Engineer: The target is the archaeal DNA/RNA-binding protein Alba, and the binder is a nanobody, a single antibody domain that usually grips through three loops, CDR1 to CDR3. Residues are numbered sequentially along each chain.
Target sequence, Alba: MAEESQVMIGKKPVMNYVVACLTAFNSGAKRVVVKARGRSISRAVDVVELLRRAFLKDLNIEKIEIGTQEMSSPDRPKTNVSTIEISLTKKE
Starting nanobody: QVQLQESGGGLVQAGGSLRLSCAASGNIDSNFFLGWYRQAPGKEREFVAGIFQGTPNYADSVKGRFTISRDNAKNTVYLQMNSLKPEDTAVYYCAAFDSYIEVWYWGQGTQVTVSS

Co-folded model of the target and the binder:
Amino acid sequence: MAEESQVMIGKKPVMNYVVACLTAFNSGAKRVVVKARGRSISRAVDVVELLRRAFLKDLNIEKIEIGTQEMSSPDRPKTNVSTIEISLTKKE
Amino acid sequence: QVQLQESGGGLVQAGGSLRLSCAASGNIDSNFFLGWYRQAPGKEREFVAGIFQGTPNYADSVKGRFTISRDNAKNTVYLQMNSLKPEDTAVYYCAAFDSYIEVWYWGQGTQVTVSS
């Protein structure tokens, strides 16, 4: 229903995230942004590619952004974590 | 190696209910996405509801009215359709996706007609 929806990739099976993206598009989202950090980055690519090849063959990868997020917490030293954001749209 | 058979379609008046069933033959396990799609005349097939590892998902047009459920012991997927509207009229297809081999299996479809 939102014009843009976000899906943060975690430790669940790849298919859970594929279904989340599919449901967002089917509910009217114009753009789905798949986000991941660190070790989840390869899973984000797996999610996008499975979604495209099995569910939405006309899926458009609008943009891929990589970056760094600085992480800190009261009980841990400051660290840097690689990030990815993959923006997806359906063919108009 | 997986065959799907829908049942439960028919003619119903607006506001009524129907329950669709999809019996699966073959080995269905936790890596399968199971769902219902529908196709109205002159339109593309569209997602209705899906279930993966116990988590259901719904198209916005059916949220609150339709419920997907799965009986693993019977290899059966259900779609409970309540508060039916004429725009729900379509052929409803059961679908299963084996994520290991990336193969879709489809039923033959069952007609649902909602009269005003």
How does the starting design sit?

Analyst: Mostly on helical residues of Alba, and largely through aromatic side chains. Phe33 in CDR1 packs against the target's Met15, Val19 and Phe55. Phe52 in CDR2 covers Met15 and Asn16, while Asn57 lies against Val19 and Thr23. From CDR3, Phe97 reaches Met15, Leu50, Ala54 and Phe55, Glu102 forms a salt bridge with Arg53, and Trp104 hydrogen-bonds to the backbone of Ala54. All of this is modelled: the poses are computed, and every change in binding discussed here is a prediction that no experiment has tested.

Engineer: Start with Phe97→Asp. The phenylalanine touches Met15, Leu50, Ala54 and Phe55 on the target. Does the replacement weaken or strengthen the binder's grip?

Analyst: It is predicted to weaken it, by a large margin, so the starting design remains the baseline. The model finds no reliable placement for the variant. The likely reason is charge: aspartate is small and negative, a poor substitute for an aromatic ring among nonpolar side chains.

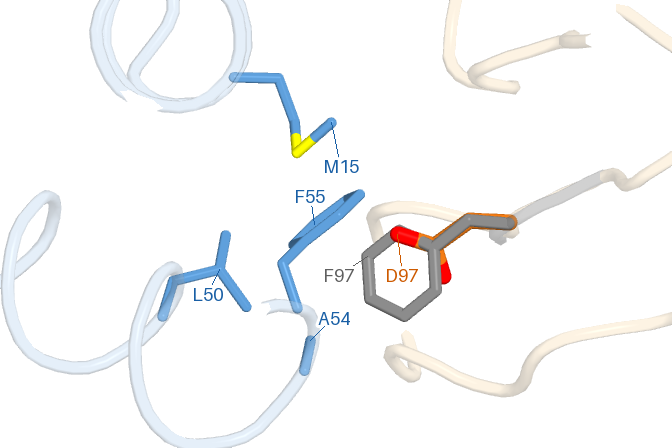
Phe97→Asp laid onto the earlier design's pose, with the old side chain gray, the new one orange, and the target's Met15, Leu50, Ala54 and Phe55 blue. Here and below, any dashes link polar atoms that lie close in one sampled model; the discussion ignores those that don't recur across predictions.

Engineer: Next, Trp104→Phe, also in CDR3. The tryptophan packs on the target's Phe55 and hydrogen-bonds to the backbone of Ala54. I'm curious whether the phenylalanine leaves the target bound more firmly than the baseline does.

Analyst: Yes, more firmly, according to the prediction, and this candidate becomes the baseline. The whole pose shifts. Phe104 now packs on Ala54, and binder Tyr37 takes over the hydrogen bond to that residue's backbone. Binder Glu44 gains a salt bridge with the target's Lys57, while Glu102 moves from Arg53 to Val14. Perhaps the smaller ring permits this closer arrangement, though the shift makes any single cause hard to isolate.

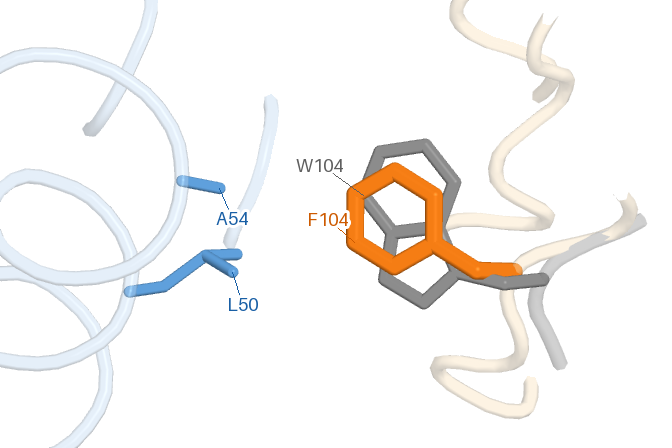
Trp104→Phe, with the old binder laid onto the new pose, beside the target's Leu50 and Ala54.

Engineer: Suppose someone swapped in Phe33→Val + Phe52→Asp + Asn57→Tyr + Glu102→Leu. In the new baseline, Phe33 packs on Met15 and Phe55, Phe52 on Met15, Asn16 and Val19, Asn57 on Leu22, and Glu102 on Val14. Would that be an upgrade for binding?

Analyst: No, a large downgrade is predicted, and the baseline stands. No dependable pose emerges. Two aromatic side chains vanish at once, which probably hurts, but this candidate alone cannot divide the blame among its four replacements.

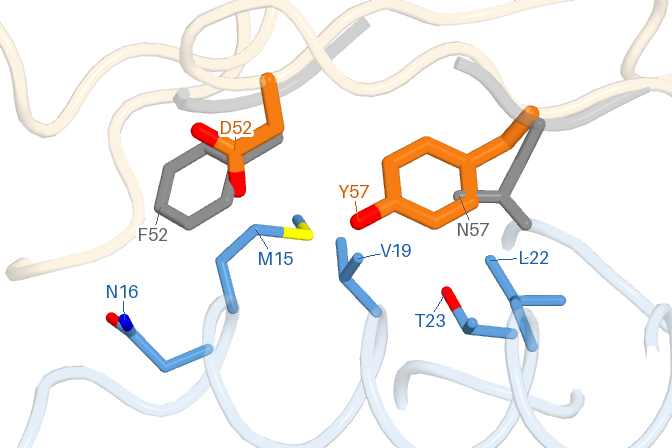
Phe52→Asp and Asn57→Tyr laid onto the earlier design's pose, near the target's Met15, Asn16, Val19, Leu22 and Thr23.

Engineer: Take position 33 alone, then: Phe33→Tyr, where the phenylalanine sits against Met15 and Phe55. Is the grip weaker or stronger?

Analyst: Weaker, by the prediction, and the baseline is unchanged. Tyr33 keeps both contacts, and binder Asn57 even gains a hydrogen bond to Thr23. The added hydroxyl is probably unwelcome between two nonpolar neighbors.

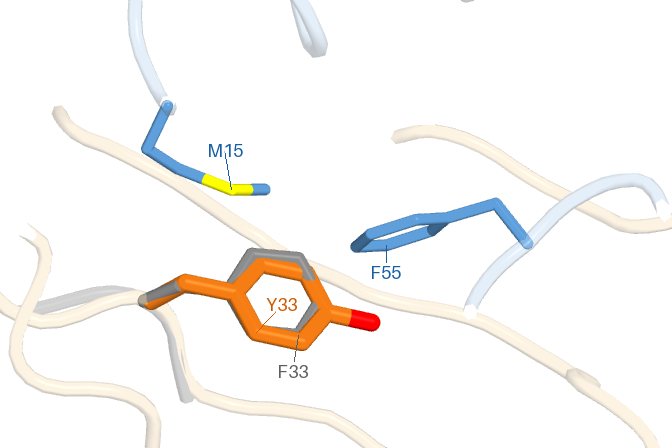
Phe33→Tyr beside the target's Met15 and Phe55.

Engineer: Now Ser99→Phe in CDR3. The serine only grazes Pro13 and Met15. Does filling that spot hold the target more firmly than the baseline?

Analyst: No, much less firmly in the model, so the baseline stays. Phe99 does pack on Pro13 and Met15, so the contacts themselves don't explain the loss. Bulk is a plausible culprit: a large ring may crowd a place that suits a small residue.

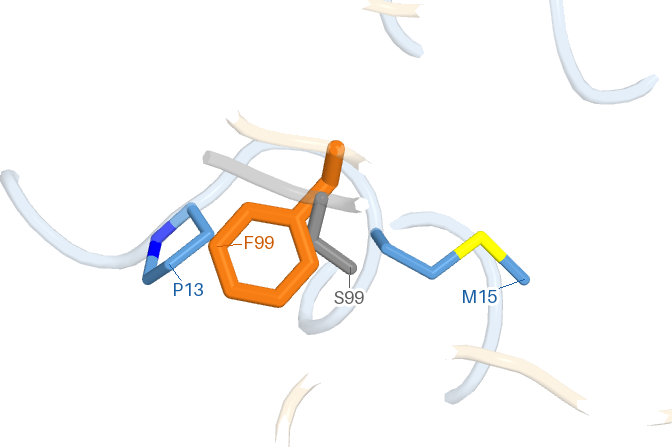
Ser99→Phe beside the target's Pro13 and Met15.

Engineer: Suppose Asn57→Arg is swapped in at CDR2, where the asparagine packs on Leu22. Upgrade or downgrade?

Analyst: A downgrade, and a large one, is predicted; the baseline holds. On paper the contacts improve: Arg57 still packs on Leu22 and adds a hydrogen bond to Thr23, and Ser99 gains one to the backbone of Val14. They don't account for the result. One possibility is the cost of placing a positive charge beside a nonpolar leucine.

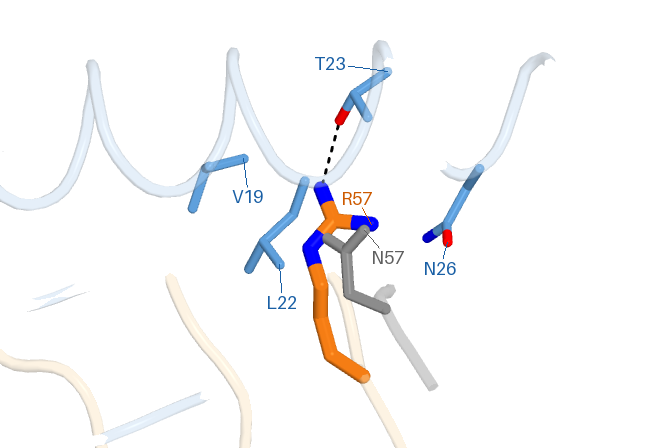
Asn57→Arg near the target's Val19, Leu22, Thr23 and Asn26.

Engineer: Another combination: Phe33→Gln + Thr55→Val + Phe97→Ile + Ser99→Thr. Phe33 covers Met15 and Phe55, Thr55 packs on Val19, Phe97 on Met15 and Leu50, and Ser99 just grazes Pro13 and Met15. Does this strengthen or weaken the grip?

Analyst: The prediction is a much weaker grip, and the baseline remains. The model cannot place this candidate with confidence. Losing two aromatic rings is a likely contributor, but the replacements came together and their shares can't be separated.

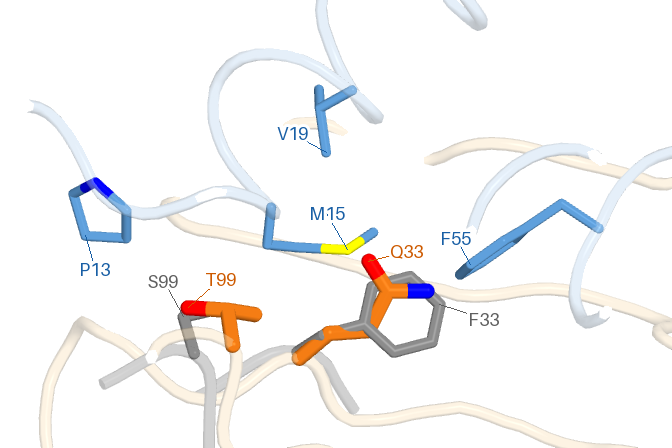
Phe33→Gln and Ser99→Thr near the target's Pro13, Met15, Val19 and Phe55.

Engineer: Back to a single replacement, Phe33→Val, with the phenylalanine still on Met15 and Phe55. Is the target held more firmly than by the baseline?

Analyst: No, far less firmly, the model predicts, and the baseline is kept. Confidence in the pose disappears. Valine is nonpolar but much smaller and has no ring, so it probably fills too little of the space. This replacement alone is enough to spoil the predicted binding, which helps explain the earlier four-part candidate containing it.

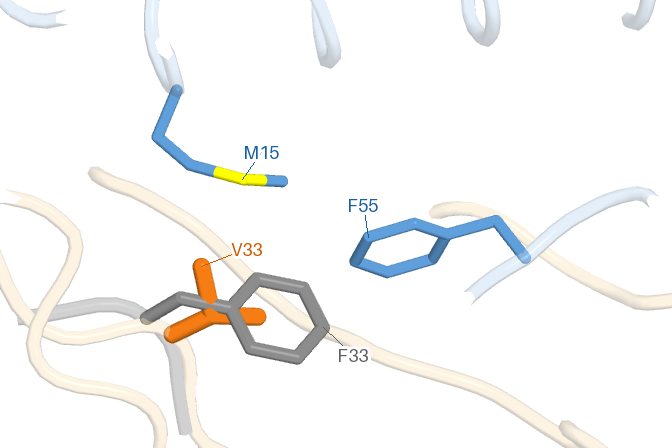
Phe33→Val beside the target's Met15 and Phe55.

Engineer: What if someone swapped in Asn31→Ser + Asn57→Asp + Phe97→Trp + Phe104→Ile? Asn31 brushes Pro13, Asn57 packs on Leu22, Phe97 on Met15 and Leu50, and Phe104 on Ala54. An upgrade?

Analyst: No, a severe downgrade by the prediction, leaving the baseline in place. Again there is no trustworthy pose. The set puts a charge at 57, a larger ring at 97 and no ring at 104; any of these might hurt, and nothing here singles one out.

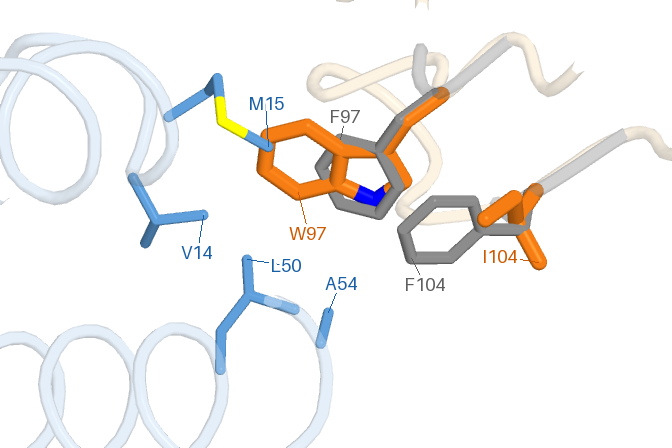
Phe97→Trp and Phe104→Ile laid onto the earlier design's pose, near the target's Val14, Met15, Leu50 and Ala54.

Engineer: Ser99→Thr by itself, then. The serine makes only slight contact with Pro13 and Met15. Weaker or stronger?

Analyst: Neither; the predicted grip is essentially unchanged, and the baseline carries on. Thr99 packs on Met15, Asn57 gains a hydrogen bond to Thr23, and Lys63 shifts its hydrogen bond from the side chain of Asn26 to its backbone. Threonine is only slightly larger than serine, which probably explains why it is tolerated where phenylalanine is not.

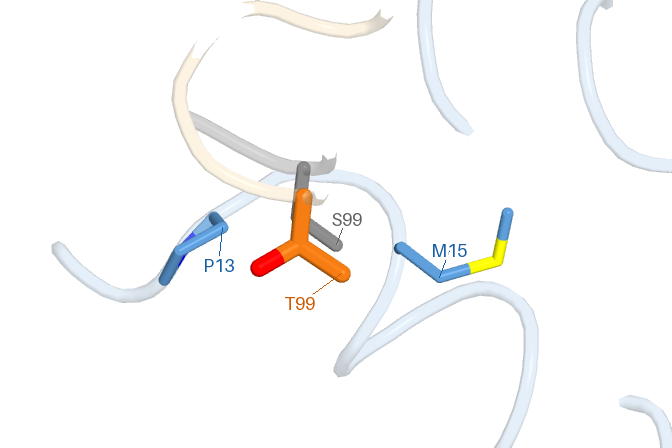
Ser99→Thr beside the target's Pro13 and Met15.

Engineer: Phe97→Tyr next. The phenylalanine packs on Met15 and Leu50. I'd like to know whether tyrosine binds the target more firmly than the baseline.

Analyst: Yes, more firmly, as predicted, and this candidate is the new baseline. Tyr97 keeps the same two contacts, while the salt bridge between binder Glu44 and Lys57 is lost. The listed contacts therefore don't explain the gain. Tyrosine does retain the aromatic ring, and its hydroxyl seems to be accepted here, unlike at position 33.

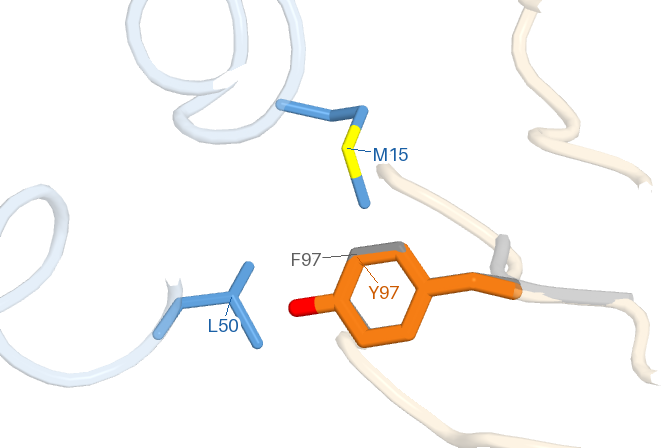
Phe97→Tyr beside the target's Met15 and Leu50.

Engineer: With Tyr97 in place, suppose Phe33→Leu is swapped in. Phe33 still rests on Met15 and Phe55. Better or worse for binding?

Analyst: Worse, the prediction says, so the baseline doesn't move. Leu33 reaches both residues, and Ser99 now packs on Met15. Leucine is nonpolar but not aromatic, so the missing ring is the probable cost.

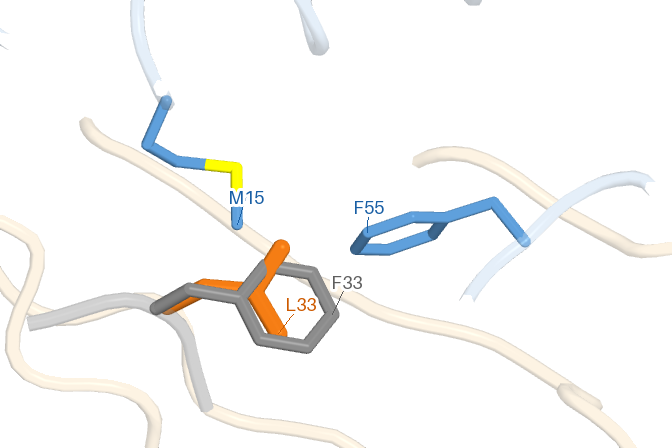
Phe33→Leu beside the target's Met15 and Phe55.

Engineer: Asn57→Leu: the asparagine packs on Leu22. Does leucine tighten or loosen the grip?

Analyst: Neither, by the prediction; it comes out about even, and the baseline is retained. Leu57 packs on Val19 as well as Leu22. A nonpolar side chain suits those neighbors, but the extra contact brings no clear predicted gain.

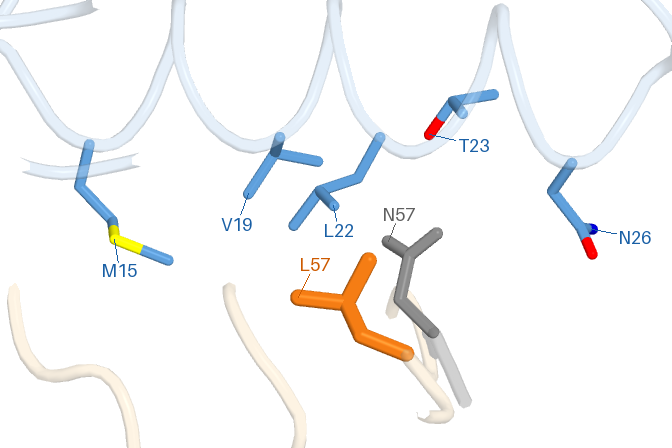
Asn57→Leu near the target's Met15, Val19, Leu22, Thr23 and Asn26.

Engineer: Glu102→Gln in CDR3. The glutamate has only a glancing contact with Val14. Is the target bound more firmly?

Analyst: No, just as firmly, in the model's estimate, and the baseline stays. Gln102 forms a hydrogen bond to Asp46, and Ser99 gains one to the backbone of Met15. Removing a negative charge near an aspartate plausibly allows the new bond, yet it doesn't register as a clear improvement.

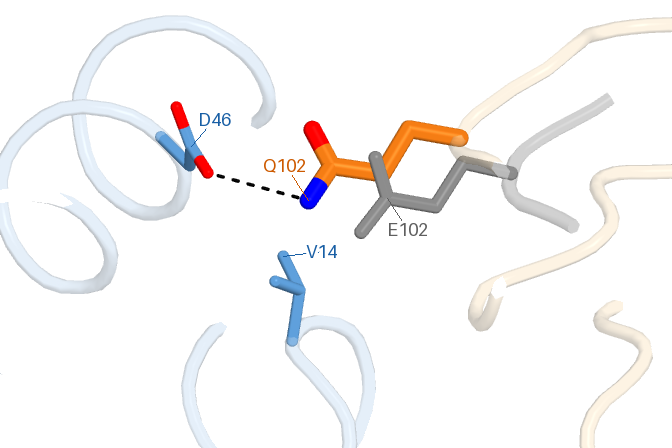
Glu102→Gln beside the target's Val14 and Asp46.

Engineer: Now Phe52→Asp alone. The phenylalanine packs on Met15, Asn16 and Val19. Would that be an upgrade?

Analyst: No, a large predicted downgrade, and the baseline survives. The pose can no longer be trusted. A small charged side chain is probably a poor replacement for a ring against Met15 and Val19. This, too, is damaging without any partner.

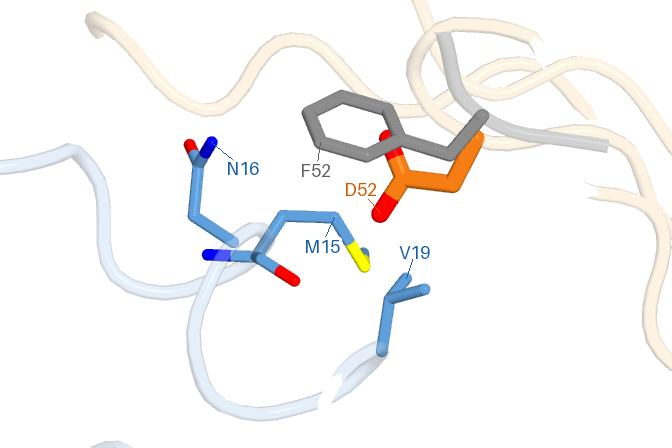
Phe52→Asp laid onto the earlier design's pose, near the target's Met15, Asn16 and Val19.

Engineer: Consider Asn31→Ser + Phe52→Tyr + Asn57→Ile + Glu102→Gln. Asn31 brushes Pro13, Phe52 packs on Met15, Asn16 and Val19, Asn57 on Leu22, and Glu102 grazes Val14. Does the set weaken or strengthen the grip?

Analyst: It is predicted to strengthen it, and the candidate becomes the baseline. Tyr52 keeps its predecessor's contacts and adds a hydrogen bond to Asn16, while Gln53 loses its own bond to that residue. Ile57 stays on Leu22, Gln102 packs on Val14 and Asp46 and hydrogen-bonds to Asp46, and Ser31 has no steady contact. Tyrosine's mix of ring and hydroxyl plausibly helps, but the gain belongs to the set. Glu102→Gln alone made no clear difference.

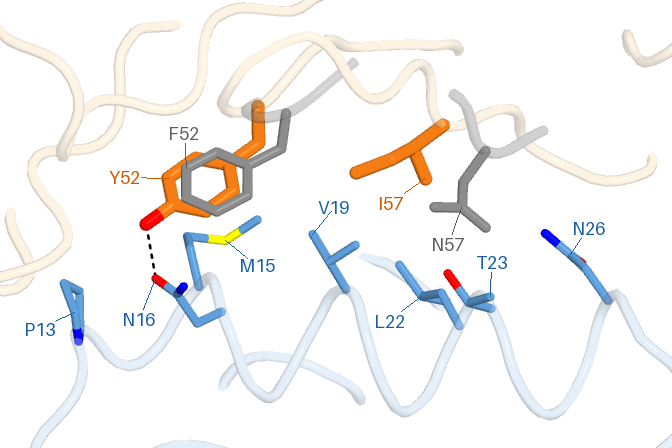
Phe52→Tyr and Asn57→Ile near the target's Pro13, Met15, Asn16, Val19, Leu22, Thr23 and Asn26.

Engineer: Which design finishes as the overall best?

Analyst: That last candidate, predicted to bind far better than the starting design. It carries Asn31→Ser, Phe52→Tyr, Asn57→Ile, Phe97→Tyr, Glu102→Gln and Trp104→Phe.
Final nanobody: QVQLQESGGGLVQAGGSLRLSCAASGNIDSSFFLGWYRQAPGKEREFVAGIYQGTPIYADSVKGRFTISRDNAKNTVYLQMNSLKPEDTAVYYCAAYDSYIQVFYWGQGTQVTVSS

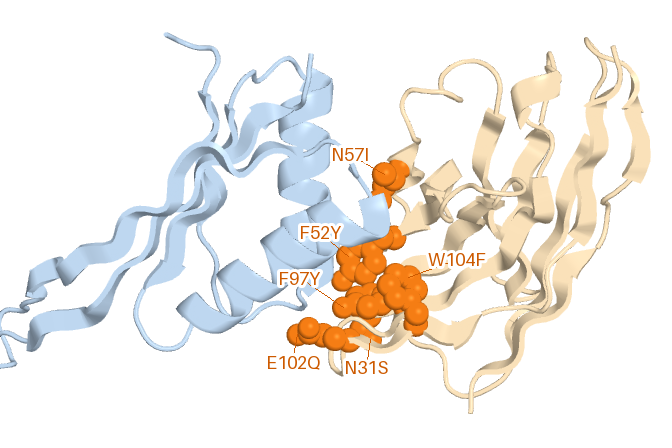
The whole final complex, with the target pale blue, the binder pale orange, and the side chains that differ from the start as orange spheres.

Engineer: So what does this target want from a binder?

Analyst: The predictions favor aromatic side chains over Alba's nonpolar helical surface, each suited to its place. Position 33 wants phenylalanine against Met15 and Phe55; tyrosine, leucine and valine all fare worse. Position 97 favors tyrosine over phenylalanine, and aspartate there is very damaging in the starting design. Position 52 needs a ring rather than aspartate; tyrosine works in the final set, though its own share is unproven. At 104, phenylalanine is preferred to tryptophan.

Around that core, position 99 should stay small: serine or threonine, not phenylalanine. Position 57 accepts asparagine or leucine, and isoleucine within the final set, but arginine is best avoided. At 102, glutamate and glutamine look equivalent when exchanged alone. Framework residues contribute as well: in the final model, Tyr37 hydrogen-bonds to the backbone of Ala54, Lys63 hydrogen-bonds to Asn26, and Asp60 forms a salt bridge with Lys90. None of these three was varied, so their importance is untested even in the model. The broader lesson is that added contacts don't guarantee better predicted binding, as Phe99 and Arg57 both show.